Reading a nanobody interface with an Asp23/Gls24 family protein

The target is an Asp23/Gls24 family envelope stress response protein from Erysipelotrichaceae, or possibly one domain of it: MAQDYVVLNEKNENGLIAINKTVFKSIAEISIDDIENAIRVPQARFTKPLTVKVDDNQLHITADIKVKYGANVAATCELVQNKIYENIVFMTGFKPADVTVNVIDFEI

The starting binder is a 114-residue nanobody (VHH): QVQLVESGGGLVQAGGSLRLSCAASGSSISRYYVGWYRQAPGKQRELVAAIVGDEPYHYADSVKGRFTLSRDNAKNTVYLQMNSLKPEDTAVYYCNVYYRGNYWGQGTQVTVSS

The two are predicted to dock like this:
């Protein structure tokens, strides 16, 4: 079931704690900005470089990035993937189901 | 590099209000993670409120409805408005900013007398 939020806790006497998926988009953006050879792609009319989907309370993140020409592509993607995962866990306590990083172009 | 200055703490009677400020310098912290934490004597540090982007997304159950987190990007500052203060809110309050790493302020003491 598609959702606009993740639930952090099982319902209890105090209710539910939920985090809107826009929060995860923000965390992913600042995470990409932390990786030297990765360049965040601006969102445009027909370009959605950062997709956050929640289905059955599973968080799926897809990030399309540019990589500096000459950089190690695989290493850069792994750093981005790890940073997004680590920051989401640190800032929200929620573990993403997956983080996918795609290289869509190179920056000269 | 980010330097943080917390302010606004002090002594207040129960039922009163304080506004804490976390002012950043060195780099703009707009859209970045800011968490307010507190630590009472003999207790572990706990997260009180958190914001990333333009909207707060977390408040501790003990402060919901009483505390409001906001940011003023023009002043590079995040505020914690604390209303209806209780003696159990007494603690050192710390600002934590994520900006290419974690930065912590030195803390500001809040003391609520009964």
């Amino acid at each position: 079931m598609a959702q606009d939020y993740v639930v952090l806790n099982e319902k209890n006497e105090n209710g539910l704690i939920a985090i809107n998926k826009t929060v995860f988009k923000s965390i992913a953006e600042i995470s990409i900005d932390d990786i030297e050879n990765a360049i965040r792609v601006p969102q445009a009319r027909f370009t959605k470089p950062l997709t956050v989907k929640v289905d059955d309370n599973q968080l799926h993140i897809t990030a399309d990035i540019k990589v500096k020409y000459g950089a190690n592509v695989a290493a850069t993607c792994e750093l981005v993937q790890n940073k997004i995962y680590e920051n989401i866990v640190f800032m929200t306590g929620f573990k993403p189901a997956d983080v996918t990083v795609n290289v869509i172009d190179f920056e000269i | 590099q980010v330097q943080l200055v917390e302010s606004g703490g002090g002594l207040v009677q129960a039922g009163g209000s304080l506004r804490l400020s976390c002012a950043a310098s060195g780099s703009s912290i707009s859209r970045y993670y800011v968490g307010w934490y507190r630590q009472a004597p003999g207790k572990q540090r706990e997260l009180v409120a958190a914001i990333v982007g333009d909207e707060p997304y977390h408040y501790a159950d003990s402060v919901k409805g009483r505390f409001t987190l906001s940011r003023d990007n023009a002043k590079n500052t995040v505020y914690l408005q604390m209303n209806s203060l209780k003696p159990e809110d007494t603690a050192v309050y710390y600002c934590n900013v994520y900006y290419r790493g974690n930065y912590w302020g030195q803390g500001t003491q809040v003391t609520v007398s009964s």

Numbering runs sequentially along each chain and follows no antibody scheme. All structures and binding effects here are computed, and none is measured.

The nanobody sits mostly against helical parts of the target. From CDR1, R31 pairs with target D33, while Y32 and Y33 rest on target I30 and M91 respectively. From CDR2, V52 and Y57 cover a largely hydrophobic patch that includes target V23. From CDR3, Y98 and R100 meet the area around target D34. Each candidate is compared with the reference, meaning the best design so far, which is initially the starting design.

Candidate 1 swaps R to S at position 31. This CDR1 arginine forms a salt bridge with target D33, but also lies near the like-charged target R40. Compared with the reference, serine produces much looser predicted binding. No reliable pose emerges, which suggests that the salt bridge is worth more than any relief from repulsion.

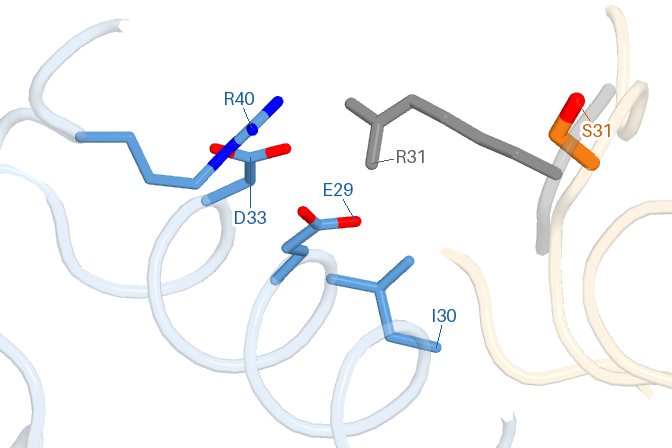
R to S at position 31 near target E29, I30, D33 and R40, with the old side chain gray, the new one orange and target residues blue. Only one of the repeated predictions is pictured each time, with dashes for its possible hydrogen bonds; the description keeps to bonds found in a majority of the models.

Candidate 2 swaps R to N at position 31, again replacing the partner of target D33. The predicted effect on binding is a large reduction, with no dependable pose. Asparagine can hydrogen bond but, like serine, is short and neutral, so the position probably needs arginine's charge, its reach or both.

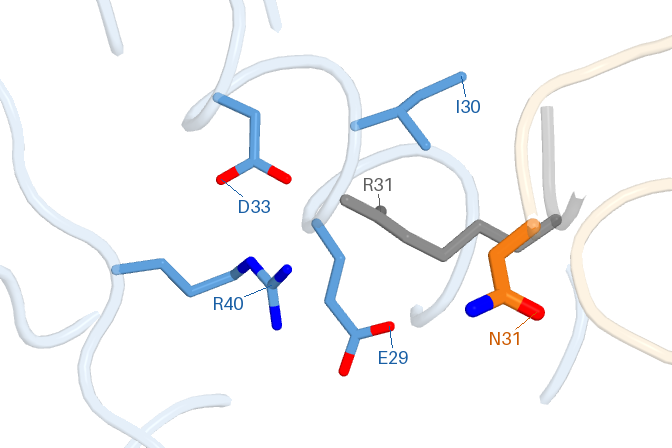
R to N at position 31, beside target E29, I30, D33 and R40.

Candidate 3 swaps Y to H at position 33, where the CDR1 tyrosine lies against target M91. With histidine, the binder is predicted to hold the target far less firmly, and its placement becomes uncertain. Methionine sulfur often sits well against aromatic rings, and this smaller, more polar ring may be a poor stand-in for tyrosine's.

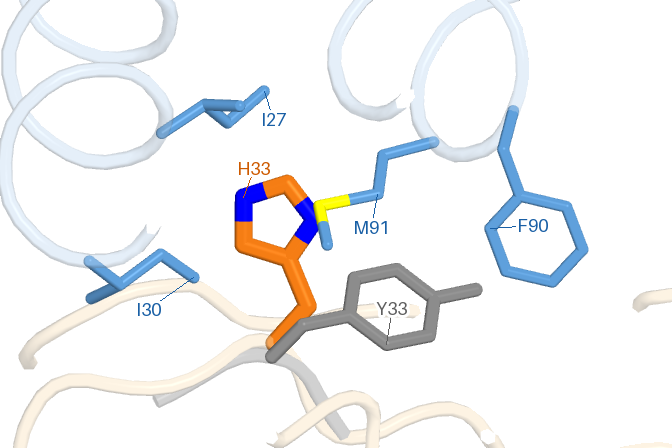
Y to H at position 33, overlaid on the reference pose with target I27, I30, F90 and M91.

Candidate 4 swaps Y to G at position 98. This CDR3 tyrosine packs against target I30, N87 and M91 and hydrogen bonds to target D34 and N87. Following the swap, the binder is expected to bind much less tightly. It finds no convincing pose, plausibly because glycine offers no side chain for either job.

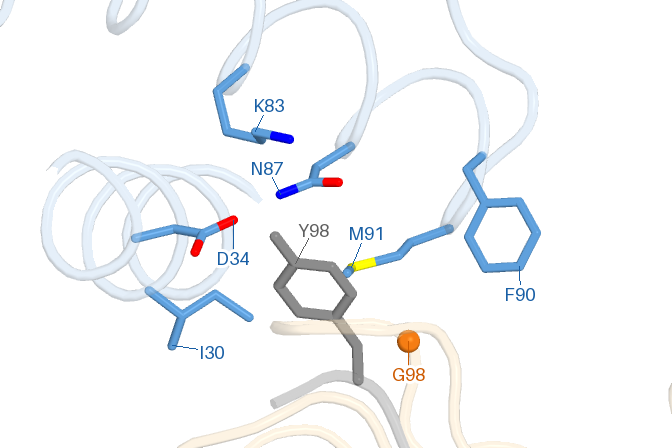
Y to G at position 98, overlaid on the reference pose with target I30, D34, K83, N87, F90 and M91.

Candidate 5 swaps Y to S at position 57. The CDR2 tyrosine covers target I19, V23 and M91 and hydrogen bonds to the backbone of that methionine. All told, the variant is predicted to bind far more weakly, with no settled pose. Serine keeps a hydroxyl, but is probably too short to reach the backbone or cover the patch.

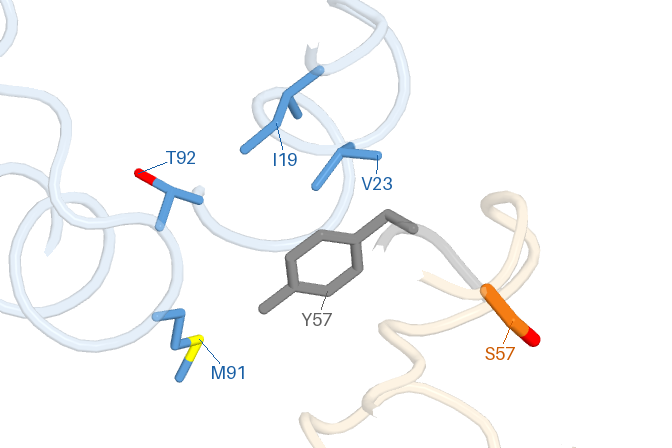
Y to S at position 57, overlaid on the reference pose with target I19, V23, M91 and T92.

Candidate 6 swaps Y to R at position 98, replacing the ring that lies on target I30, N87 and M91 and the hydroxyl near target D34. The swap severely compromises predicted affinity and leaves the pose unresolved. Arginine could in principle pair with that aspartate, but a flexible, charged chain likely suits this partly hydrophobic site poorly.

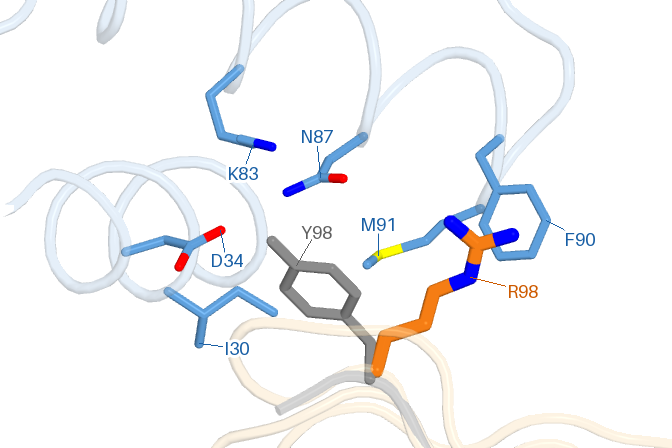
Y to R at position 98, overlaid on the reference pose with target I30, D34, K83, N87, F90 and M91.

Candidate 7 swaps R to V at position 100. This CDR3 arginine hydrogen bonds to the backbone of target D33 and leans on target D34. Valine produces much looser computed binding than the reference, without a trustworthy pose. A short, nonpolar side chain presumably has little to offer two aspartates.

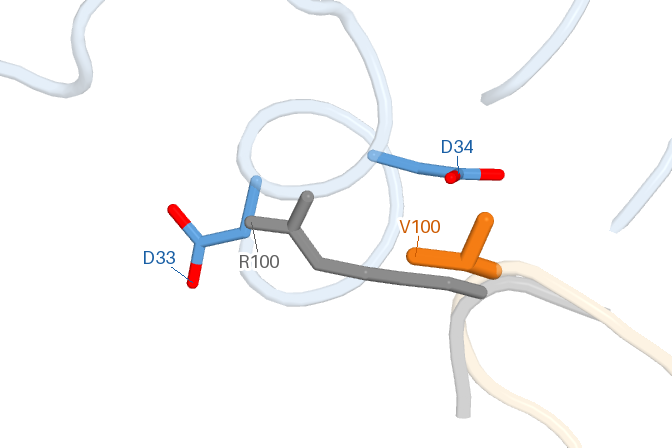
R to V at position 100, overlaid on the reference pose with target D33 and D34.

Candidate 8 swaps Y to L at position 98, where tyrosine combines packing with hydrogen bonds to target D34 and N87. The modelled effect on binding is a steep reduction, and no clear pose is found. Leucine is hydrophobic but lacks the flat ring and hydroxyl, so hydrophobicity alone appears insufficient.

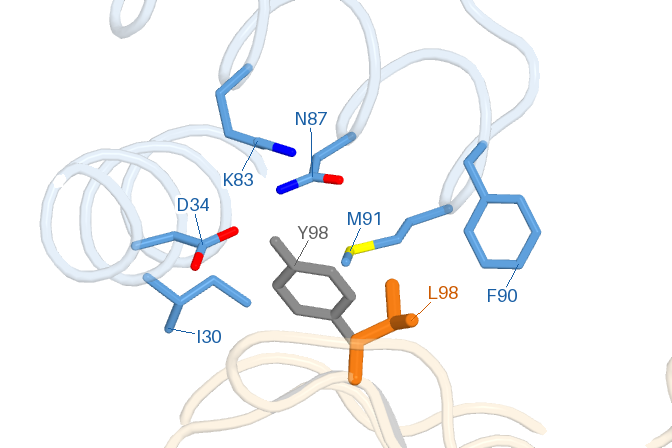
Y to L at position 98, overlaid on the reference pose with target I30, D34, K83, N87, F90 and M91.

Candidate 9 swaps G to T at position 53, a CDR2 glycine that only grazes target S26. With threonine, the binder is predicted to hold the target much less firmly, and it cannot be placed reliably. So slight a contact does not explain this. Threonine may crowd the helix, or the loop may need a backbone shape that favors glycine.

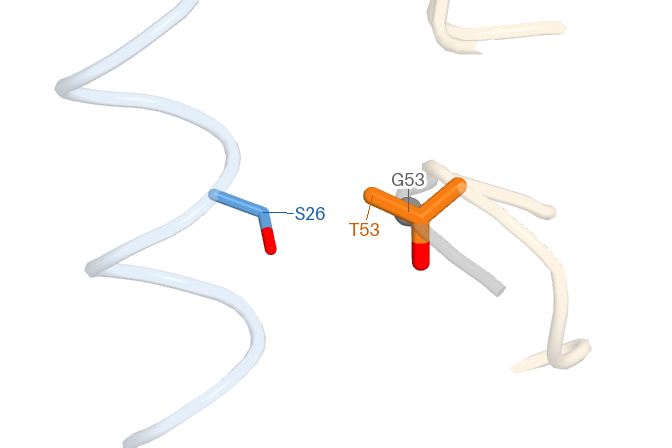
G to T at position 53, beside target S26.

Candidate 10 swaps Y to M at position 57, replacing the ring over target I19, V23 and M91. Following this swap, the binder is expected to bind far less tightly, with no credible pose. Serine offered a hydroxyl without bulk, and methionine offers bulk without a hydroxyl, so the site may need tyrosine's combination of ring and well-placed donor.

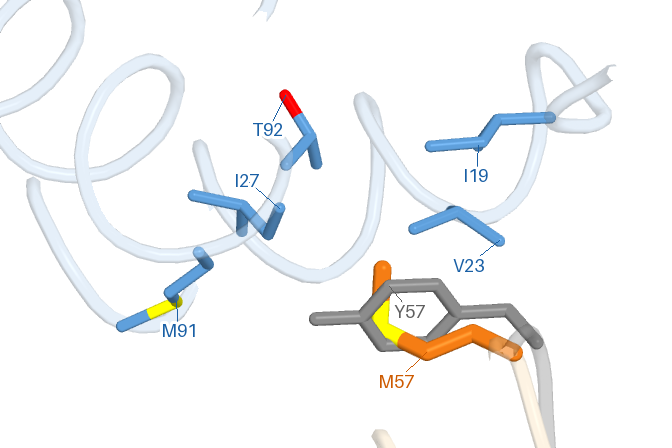
Y to M at position 57, overlaid on the reference pose with target I19, V23, I27, M91 and T92.

Candidate 11 swaps Y to M at position 98, the tyrosine touching target I30, D34, N87 and M91. Overall, the variant is computed to bind much more weakly, and its pose is again uncertain. Glycine, arginine, leucine and methionine all lack a rigid ring tipped with a hydroxyl, which is likely what this mixed polar and nonpolar site prefers.

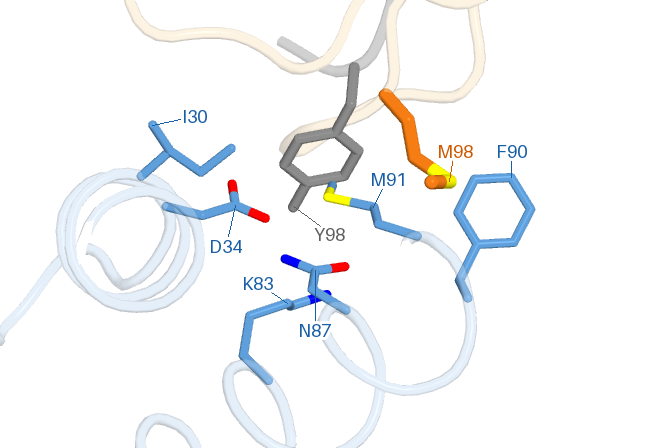
Y to M at position 98, overlaid on the reference pose with target I30, D34, K83, N87, F90 and M91.

Candidate 12 swaps V to I at position 52, where the CDR2 valine sits on target V23, S26 and I27. The swap boosts predicted affinity, and this candidate becomes the reference. Isoleucine touches the same residues, while binder R100 loses its packing on target D34. The contacts show no obvious gain, but the extra carbon may fill the space against the helix more snugly.

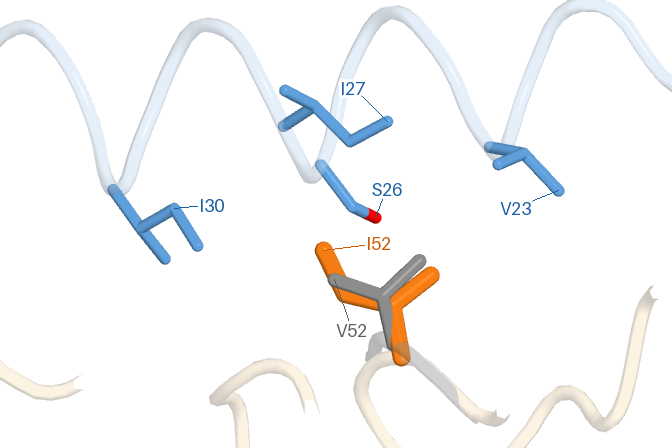
V to I at position 52, among target V23, S26, I27 and I30.

Candidate 13 swaps Y to I at position 33, replacing the ring against target M91. Compared with the new reference, isoleucine produces far looser predicted binding and no reliable pose. Histidine's polarity therefore seems not to be the whole story at this position, and tyrosine's broad, flat shape may matter.

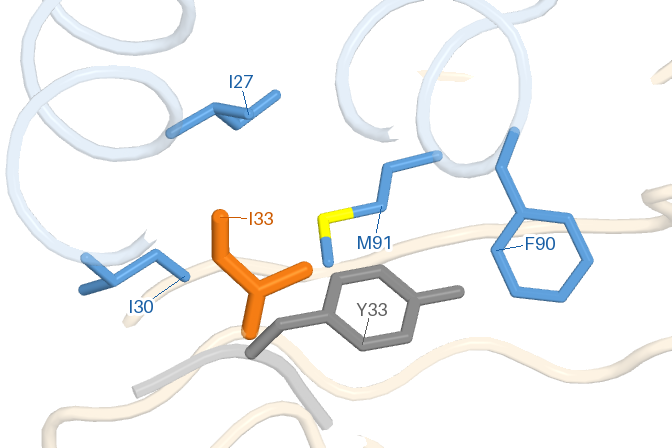
Y to I at position 33, near target I27, I30, F90 and M91.

Candidate 14 swaps N to F at position 102, a CDR3 asparagine that just brushes target F90. The predicted effect on binding is an improvement, so F102 joins I52 in the reference. The new ring packs against target F90 and M91, probably burying hydrophobic surface that the small, polar asparagine left uncovered.

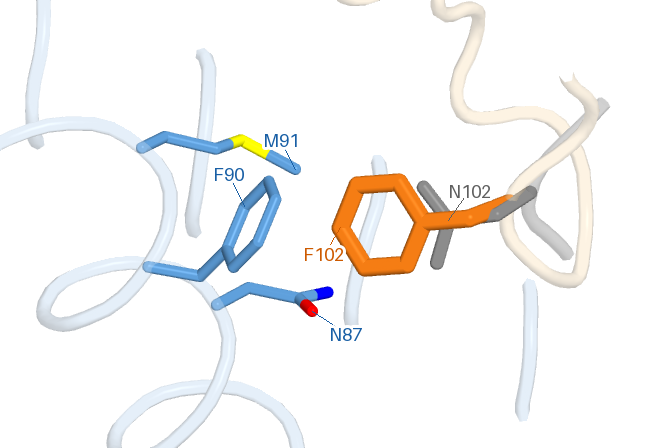
N to F at position 102, near target N87, F90 and M91.

Candidate 15 swaps Y to I at position 99, a CDR3 residue with no consistent target contact. With isoleucine, the binder is predicted to hold the target less firmly, so the tyrosine stays. Isoleucine makes no steady contact either, leaving the loss unexplained by the interface. Perhaps the tyrosine supports the loop between binder Y98 and R100.

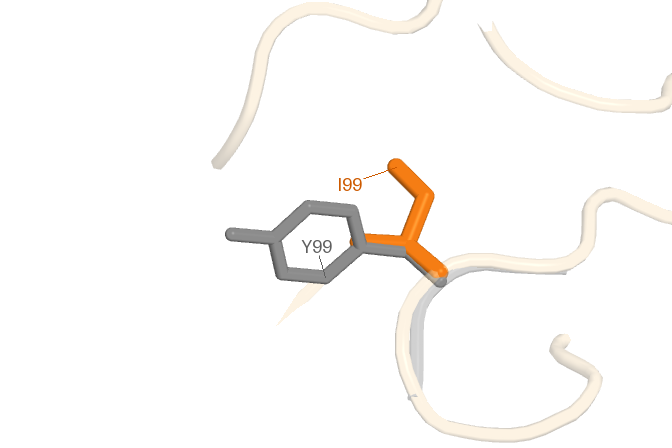
Y to I at position 99, with no target residue close enough to draw.

Candidate 16 swaps H to L at position 58, a CDR2 histidine with no lasting target contact. Following the swap, the binder is expected to bind more tightly, and L58 is carried into the reference. Leucine lightly touches target L8, I17, I19, M91 and T92. These mostly nonpolar neighbors may suit it better than histidine, though such faint contacts make that explanation tentative.

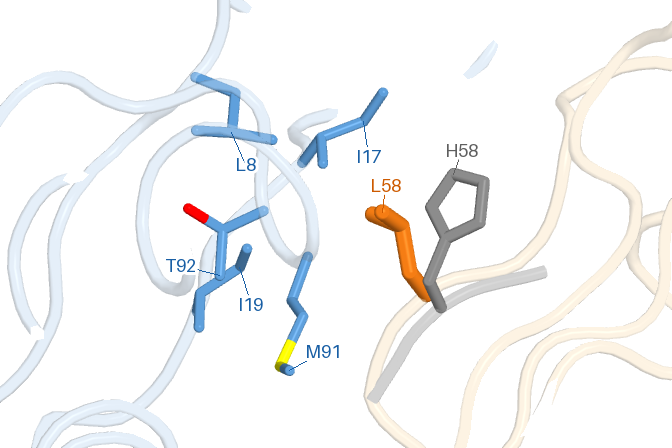
H to L at position 58, near target L8, I17, I19, M91 and T92.

Candidate 17 swaps Y to L at position 33, the tyrosine resting on target M91. All told, the variant is predicted to bind far more weakly. Leucine still packs on that methionine, although binder I52 loses a contact with target I30 that it has by now acquired. Together with histidine and isoleucine, this suggests that touching the methionine is not enough without tyrosine's size and shape.

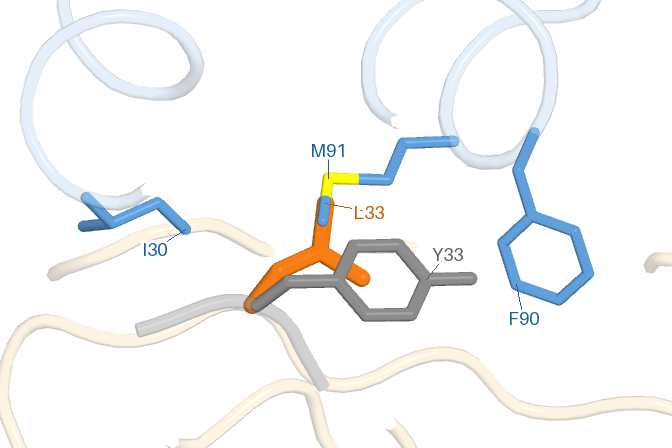
Y to L at position 33, near target I30, F90 and M91.

Candidate 18 swaps Y to F at position 32, where the CDR1 ring lies on target I30. The swap largely spares predicted affinity, and the reference is unchanged. Phenylalanine keeps the packing, so the hydroxyl seems dispensable. Binder I52 loses target I30 here too, which argues against that lost contact alone explaining the previous candidate's drop.

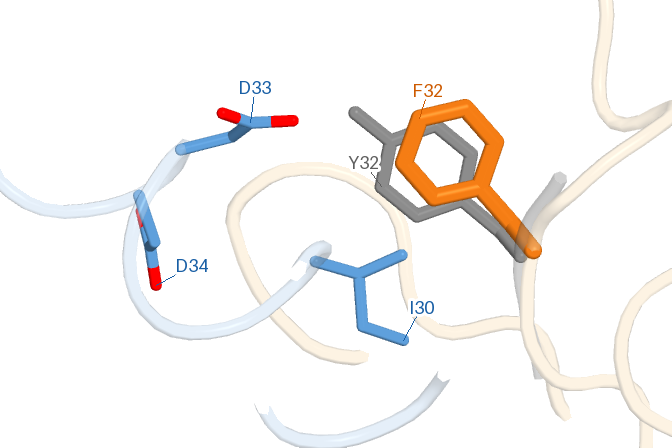
Y to F at position 32, near target I30, D33 and D34.

Candidate 19 swaps I to H at position 52, where isoleucine nestles against target V23, S26, I27 and I30. Histidine produces much looser predicted binding than the reference, with no dependable pose. A polar ring probably fits badly in a mostly nonpolar spot that accepts valine and prefers isoleucine.

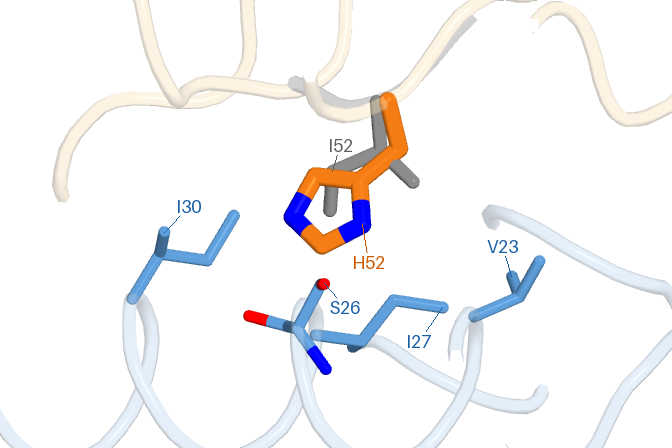
I to H at position 52, overlaid on the reference pose with target V23, S26, I27 and I30.

The best design overall is candidate 16, which carries V to I at position 52, H to L at position 58 and N to F at position 102: QVQLVESGGGLVQAGGSLRLSCAASGSSISRYYVGWYRQAPGKQRELVAAIIGDEPYLYADSVKGRFTLSRDNAKNTVYLQMNSLKPEDTAVYYCNVYYRGFYWGQGTQVTVSS

It is predicted to bind far better than the starting design, with a confidently modelled interface. Its unchanged E55 now hydrogen bonds to target T22 and packs on target V23, while its R100 rests on target D34 without the original backbone hydrogen bond.

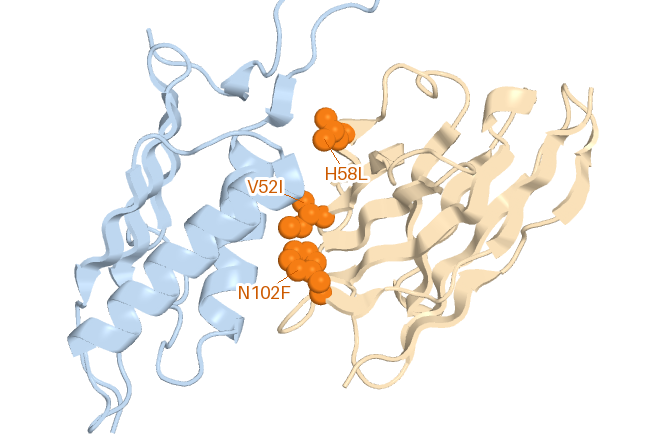
The whole final complex, with the target pale blue, the binder pale orange and side chains that differ from the start as orange spheres.

For this target, the predictions favor a binder that surrounds target M91 with aromatic rings. Tyrosines at binder positions 57 and 98 supply both packing and hydrogen bonds, tyrosine at 33 adds a broad face, and phenylalanine at 102 extends the cover to target F90. Branched hydrophobic side chains are favored nearby: isoleucine at 52 against the helix bearing target V23 and I27, and leucine at 58 at the nonpolar edge. Either tyrosine or phenylalanine serves at 32, over target I30. Target D33 and D34 are best met by arginines at binder positions 31 and 100.

The predictions disfavor trading those arginines for short neutral residues, replacing the tyrosines at 33, 57 or 98 with smaller or nonaromatic side chains, and putting histidine at 52. They also favor keeping binder G53 and Y99, where swaps are costly even though those residues make little or no contact with the target.